The target is a MerR family transcriptional regulator from Lactococcus.

Target sequence: MKELKMPTIQEVSRKFKVSSSSIRFYERKGFLSIPRDKNGNRIFDEESLTRLELVLHYRTAGVSLEDIHEIFKNYMNHQVSVQLLKKTAQDLDNKIAELEKTRVFLADKIIFHEQLAQKEKG

Starting nanobody, numbered sequentially along the chain: QVQLQESGGGLVQAGGSLRLSCAGSGRTFSTLDMAWFRQAPGKEREFVSSITSKDEYTVYRDSVKGRFTIARDNAANAVYLQMNSLKPEDTAVYYCAAARFGKGKEYWGQGTQVTVSS

Predicted structure:
Amino acid sequence: MKELKMPTIQEVSRKFKVSSSSIRFYERKGFLSIPRDKNGNRIFDEESLTRLELVLHYRTAGVSLEDIHEIFKNYMNHQVSVQLLKKTAQDLDNKIAELEKTRVFLADKIIFHEQLAQKEKG
Amino acid sequence: QVQLQESGGGLVQAGGSLRLSCAGSGRTFSTLDMAWFRQAPGKEREFVSSITSKDEYTVYRDSVKGRFTIARDNAANAVYLQMNSLKPEDTAVYYCAAARFGKGKEYWGQGTQVTVSS
Repeated sequence: MKELKMPTIQEVSRKFKVSSSSIRFYERKGFLSIPRDKNGNRIFDEESLTRLELVLHYRTAGVSLEDIHEIFKNYMNHQVSVQLLKKTAQDLDNKIAELEKTRVFLADKIIFHEQLAQKEKG
Repeated sequence: QVQLQESGGGLVQAGGSLRLSCAGSGRTFSTLDMAWFRQAPGKEREFVSSITSKDEYTVYRDSVKGRFTIARDNAANAVYLQMNSLKPEDTAVYYCAAARFGKGKEYWGQGTQVTVSS
């Protein structure tokens, strides 16, 4: 309804659980095109909020800022989005494999020092 | 609801030109991302070109880049596809499509036949 006041950046920040500085960052980088009223206040219309929500979801999934730009610019060419998201999924799989190697290393070091600590008690 | 109607198709000699038009209905036409797709007999529908609503950013499939130009006129509720240097492989039914950013619903026209004779 047209009688509702537009949310402030602080209210948007709370709703989407993102800092106001991050919202300003995404606007500065061109992901959001937020209109301003005559007093310079941001008008968070439905499209602006939809764009913010999508940026936040893609960032959580590990999509690069560059790739998000490409997805947005190619919205009607869905094969571009599929290619970029599959690339992100492969990169995530690689990172998981590296973290598993690190977890093994850490587990070995814990065991090593636990054994030495037991000898010091005895 | 959004309704789309294509026009401007026809028969043209190789090397010729055609301009396709897509007329849209509704007050929110300017908020729609717009695209052209095409489908030749026995083939899958393929992306041809698109233009965004936010900043009118244009994208073209590689095989038409430099020959086709997409443009929009929000005051006229229309999108156009100027097709130059036409080749027989451009022969297809051309479809206009639209979507609101972030929404899953796509609107499609009925299509217009383009035939390029060799």

Every structure and outcome here is a computed prediction, with nothing measured in a laboratory.

## Trial 1

With V59L, A98V and R100K, the nanobody scores far below the starting design, which remains the current lead. Its Val59, in CDR2, originally rests against target Asn74, while Ala98 and Arg100, in CDR3, only graze target Met76 and Tyr75. The variant has no reliable placement, so its contacts cannot explain the loss.

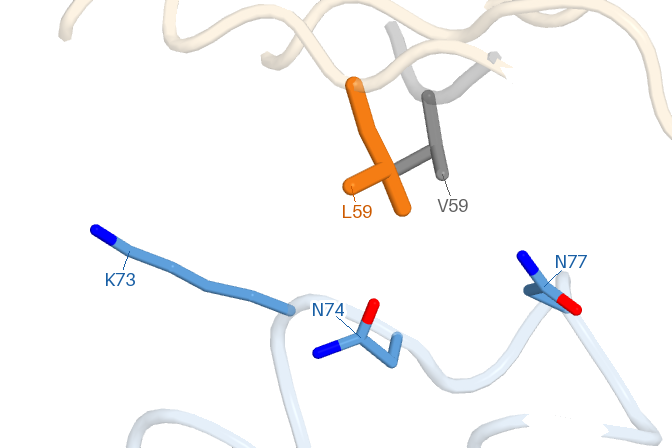
V59L near target Lys73, Asn74 and Asn77, with the old side chain gray, the new one orange and target residues blue. Only one of the repeated predictions is pictured each time, with dashes for its possible hydrogen bonds; the text goes by what most predictions agree on, which may be fewer bonds.

## Trial 2

D33T, S50R and K54I make the modelled interaction much weaker. Binder Asp33 and, more loosely, Ser50 adjoin target Met76, while binder Lys54 meets target Ser33 and Arg51. No convincing complex emerges afterwards. A long arginine may crowd Met76, but any of the replacements could be responsible.

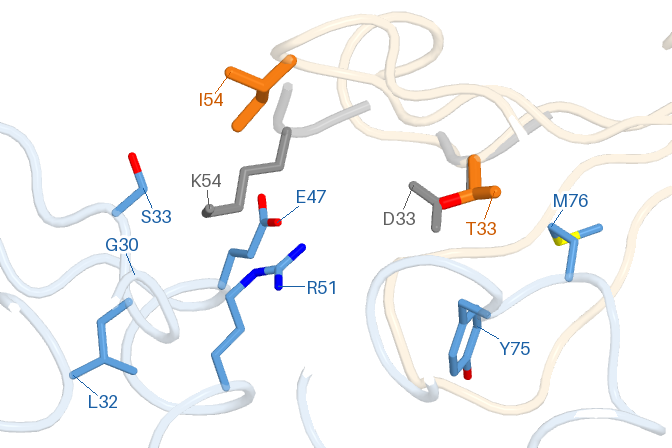
K54I and D33T laid onto the earlier pose, near target Ser33, Arg51 and Met76.

## Trial 3

D33W and A99T make the modelled interaction stronger, and both are carried forward. In CDR1, Asp33 touched only target Met76. Trp33 also reaches target Glu47, Arg51 and Tyr75, hydrogen bonding to Glu47. Binder Thr99 adds target Tyr75 to alanine's contact with Met76.

Target Glu47 also gains a hydrogen bond from binder Ser53 and a salt bridge from Lys54. Trading a negative charge for a broad ring with a hydrogen bond donor plausibly suits this partly acidic, partly hydrophobic patch.

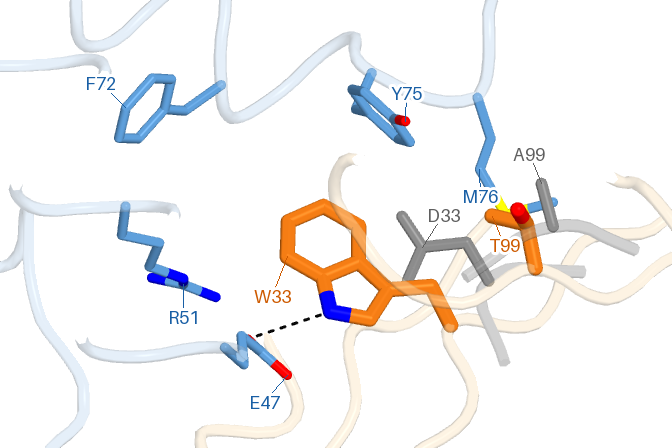
D33W and A99T among target Glu47, Arg51, Tyr75 and Met76.

## Trial 4

The variant with Y57V, A97P and A98P scores far below the current lead. Binder Tyr57 had packed against and hydrogen bonded to target Lys73, whereas both alanines only skimmed target Met76. The new arrangement is uncertain. Proline restricts the backbone and lacks an amide hydrogen, so the pair may distort the base of CDR3.

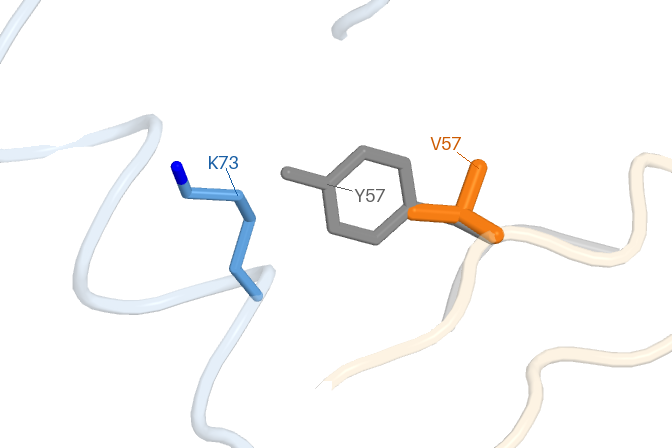
Y57V laid onto the earlier pose beside target Lys73.

## Trial 5

T31L, T52S and K103R together score above the current lead and are kept. Binder positions 31 and 52 remain marginal contacts. Arg103 preserves lysine's salt bridge to target Glu46 but loses a backbone hydrogen bond to target Tyr75.

Elsewhere, binder Trp33 reaches target Phe72, and binder Glu56 pairs with target Arg51, although close to the like charge of Glu47. Binder Lys54 loses its bridge to Glu47. These mixed changes single out no cause.

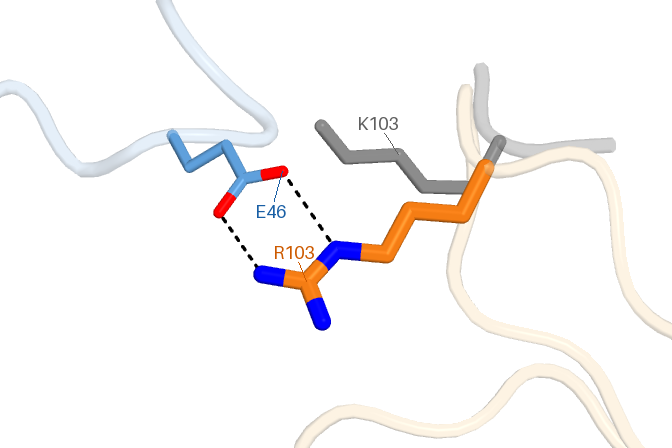
K103R beside target Glu46.

## Trial 6

The modelled interaction gets weaker with W33V, E56D and Y57F. Of tryptophan's target partners, Val33 retains only Met76, giving up Glu47, Arg51, Phe72 and Tyr75. Binder Asp56 makes no lasting contact, and Phe57 keeps only target Lys73. Valine seems too small to span the patch that tryptophan covers.

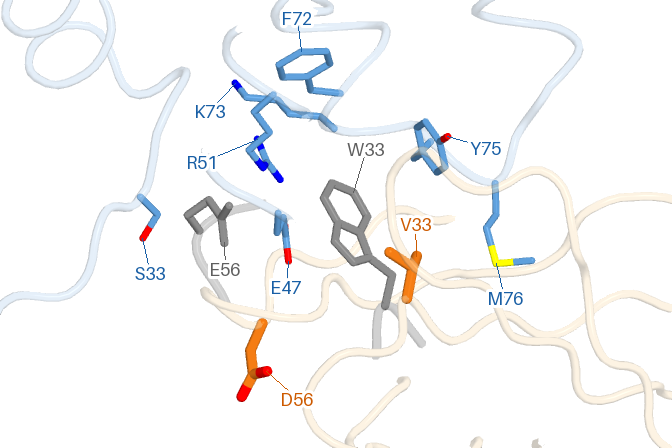
W33V and E56D near target Glu47, Arg51, Phe72, Tyr75 and Met76.

## Trial 7

L31I and R103K leave the modelled interaction essentially unchanged, and neither is kept. Binder residue 31 still just brushes target Glu47. Lys103 holds the salt bridge to target Glu46 and regains the backbone bond to Tyr75, suggesting that either positive side chain serves here.

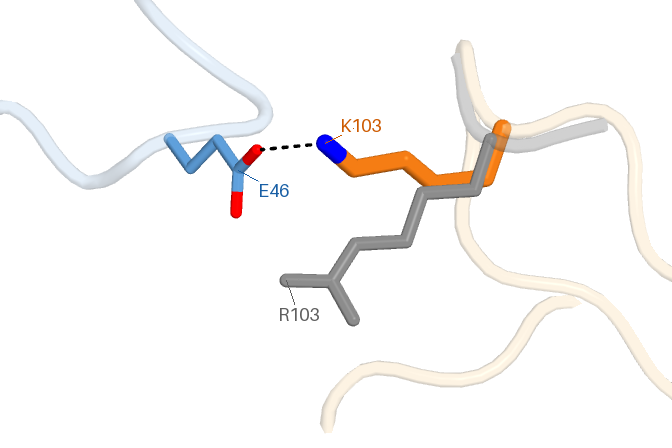
R103K beside target Glu46.

## Trial 8

With S50A, E56D and F101R, the design scores far below the current lead. Phe101, in CDR3, had nestled among target Glu47, Thr50, Arg51, Leu54, Phe72 and Tyr75. The variant cannot be placed with confidence. Burying a positive charge beside Leu54 and Arg51 is a likely cost, though this replacement is not tested alone.

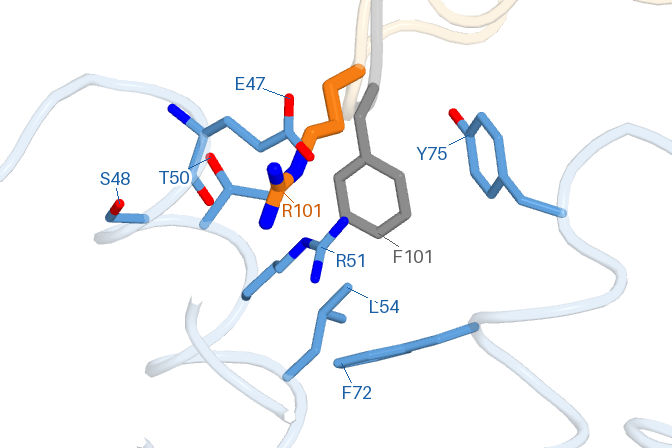
F101R laid onto the earlier pose among target Thr50, Arg51, Leu54, Phe72 and Tyr75.

## Trial 9

E56D and Y57F score about level with the current lead, which stays. Binder Asp56 keeps the salt bridge to target Arg51 without crowding Glu47. Binder Phe57 loses the hydrogen bond to target His69 but lies against Arg51, His69, Phe72 and Lys73. Trial 6 differs only by W33V, so its decline traces to losing tryptophan.

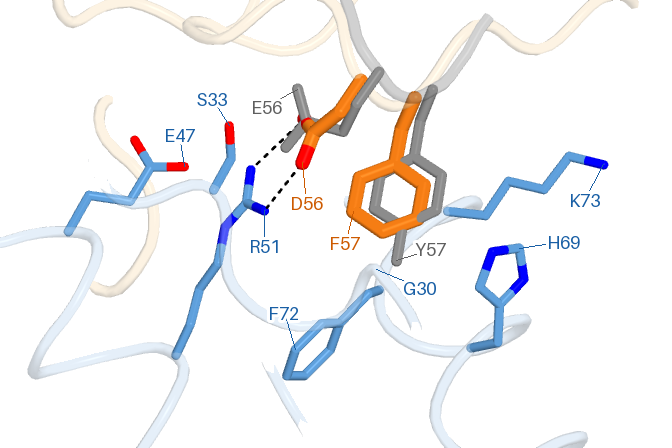
Y57F and E56D near target Arg51, His69, Phe72 and Lys73.

## Trial 10

Combining W33Y, Y57W and A98P makes the modelled interaction far weaker. The binder's original rings both touch target Phe72 and hydrogen bond to target Glu47 and His69, respectively. No dependable structure shows what the new rings do. Pro98 accompanies a large loss, as in trial 4, but again shares the suspicion.

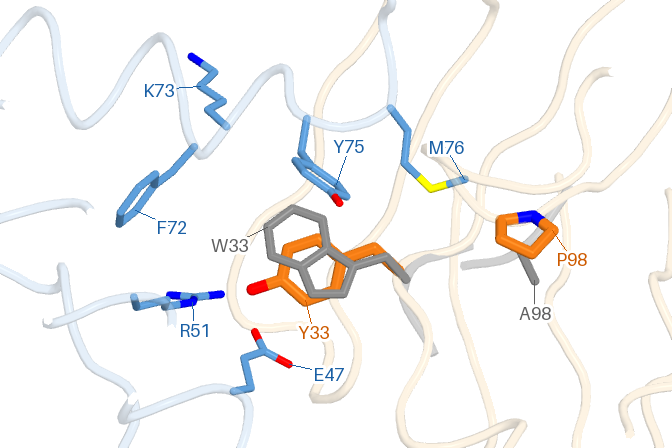
W33Y and A98P laid onto the earlier pose near target Glu47, Phe72, Tyr75 and Met76.

## Trial 11

Y57F, T99V and F101A score far below the current lead, leaving no trustworthy complex. Binder Phe57 was tolerated in trial 9, which points toward the other replacements. Valine removes the hydroxyl of binder Thr99, beside target Tyr75 and Met76. Alanine removes the whole Phe101 ring, probably the greater cost.

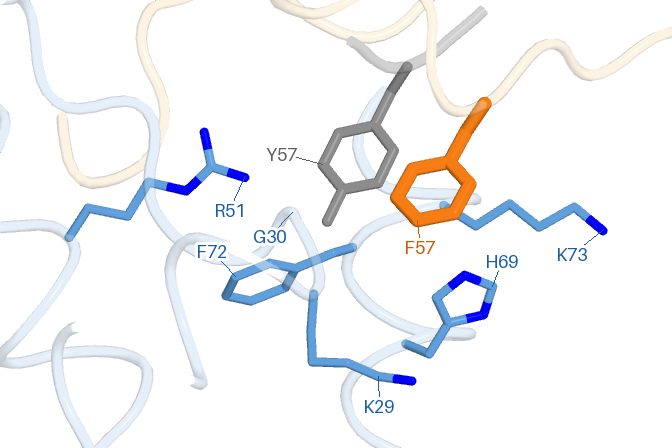
Y57F near target Arg51, His69, Phe72 and Lys73.

## Trial 12

The modelled interaction gets much weaker with L31R, Y57R and R100D. Binder Arg57 abandons tyrosine's target partners His69, Phe72 and Lys73. Asp100 loses arginine's salt bridge to target Glu46, which it might repel, and Arg31 finds no stable partner. The nanobody shifts, bringing its framework against target Asn77 and pulling its Trp33 off target Phe72 and Tyr75.

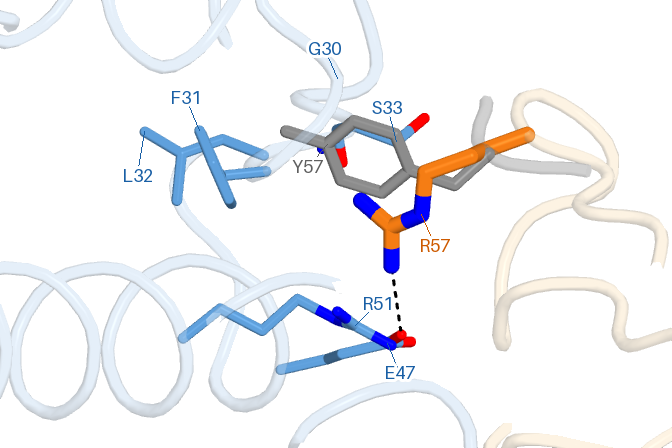
Y57R near target Gly30, Phe31 and Ser33, with the old binder laid onto the new pose.

## Trial 13

A design carrying M34F, V59Y and F101L scores far below the current lead. Binder positions 34 and 59 keep their contacts, but Leu101 no longer reaches target Arg51, Leu54 or Phe72. Hydrophobicity alone may not substitute for the ring, although a bulkier residue 34 could also disturb the nanobody's core.

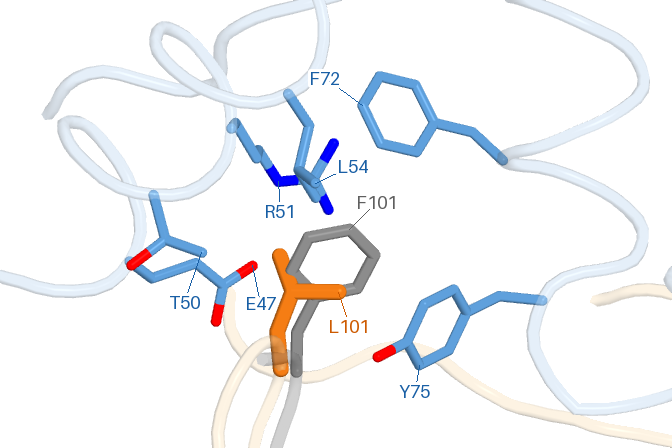
F101L among target Thr50, Arg51, Leu54, Phe72 and Tyr75.

## Trial 14

S50Q, K54G and V59N make little difference to the modelled interaction and are not retained. Binder Gln50, unlike serine, hydrogen bonds to the target backbone at Phe72, Lys73, Tyr75 and Met76. Asn59 adds bonds to target Lys73 and Asn74. However, Gly54 forfeits lysine's salt bridge to target Asp45, and binder Trp33 loses some packing. Gains and losses may cancel.

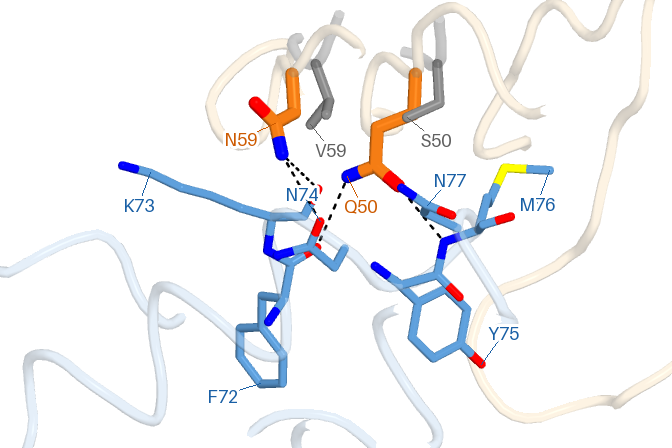
S50Q and V59N along target Phe72 to Asn77.

## Trial 15

With D55G, E56D and T58I, the modelled interaction gets stronger, and this variant becomes the current lead. Binder Asp56 still pairs with target Arg51 while avoiding Glu47. Positions 55 and 58 contribute little direct contact before or after, but binder Lys54 gains a hydrogen bond to target Ser48.

E56D brought no gain alongside Y57F in trial 9, so it may not act alone. Flexible glycine could help CDR2 settle.

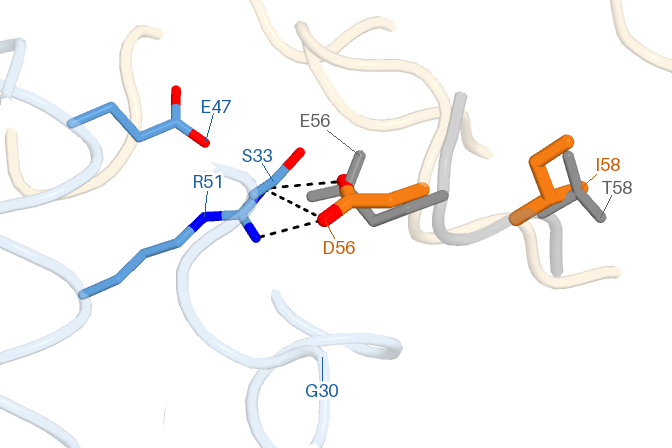
E56D and T58I with target Ser33, Glu47 and Arg51.

## Trial 16

W33Q, D56E and G104P score below the current lead. Binder Gln33 keeps the hydrogen bond to target Glu47 and contact with Met76, but loses Phe72 and Tyr75. Binder Glu56 again approaches the negative Glu47, and position 104 stays unengaged. The hydrogen bond at position 33 seems insufficient without the ring.

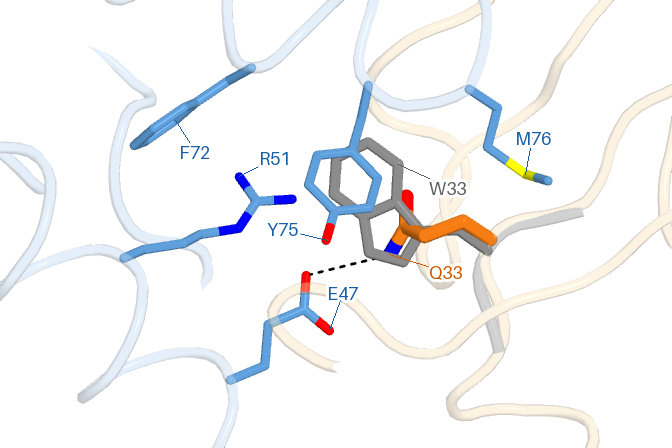
W33Q among target Glu47, Phe72, Tyr75 and Met76.

## What this target wants

The best design is that of trial 15, which scores far above the start and has a confidently predicted interface. It carries T31L, D33W, T52S, D55G, E56D, T58I, A99T and K103R.

Final sequence: QVQLQESGGGLVQAGGSLRLSCAGSGRTFSLLWMAWFRQAPGKEREFVSSISSKGDYIVYRDSVKGRFTIARDNAANAVYLQMNSLKPEDTAVYYCAATRFGRGKEYWGQGTQVTVSS

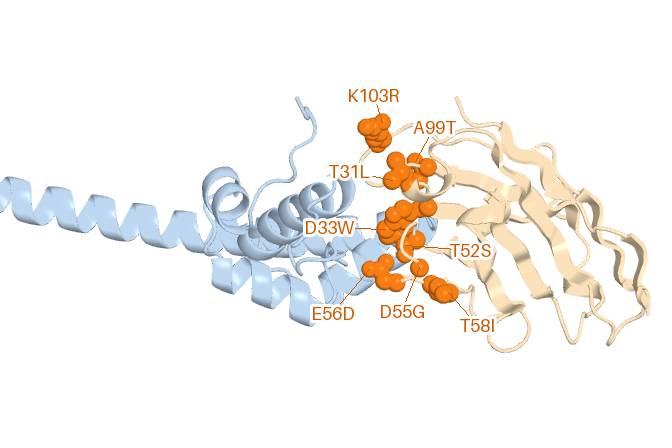
The final complex, with the target pale blue, the binder pale orange and side chains that differ from the start as orange spheres.

The predictions favor an aromatic centre, with binder Trp33 covering target Phe72, Tyr75 and Met76, and binder Phe101 reaching target Leu54. Tyrosine or phenylalanine at binder position 57 suits target His69, Phe72 and Lys73, while binder Ala35, Phe47 and Thr99 surround target Met76.

Around this centre they favor complementary charges: binder Arg100 and either arginine or lysine at 103 for target Glu46, and an acid at binder position 56 for target Arg51. Binder Lys54 pairs with target Asp45, though it appears dispensable when other bonds form.

They disfavor shrinking Trp33. Replacing Phe101, placing prolines at the base of CDR3, and introducing Arg57 with Asp100 also look best avoided, although that evidence comes only from combined replacements.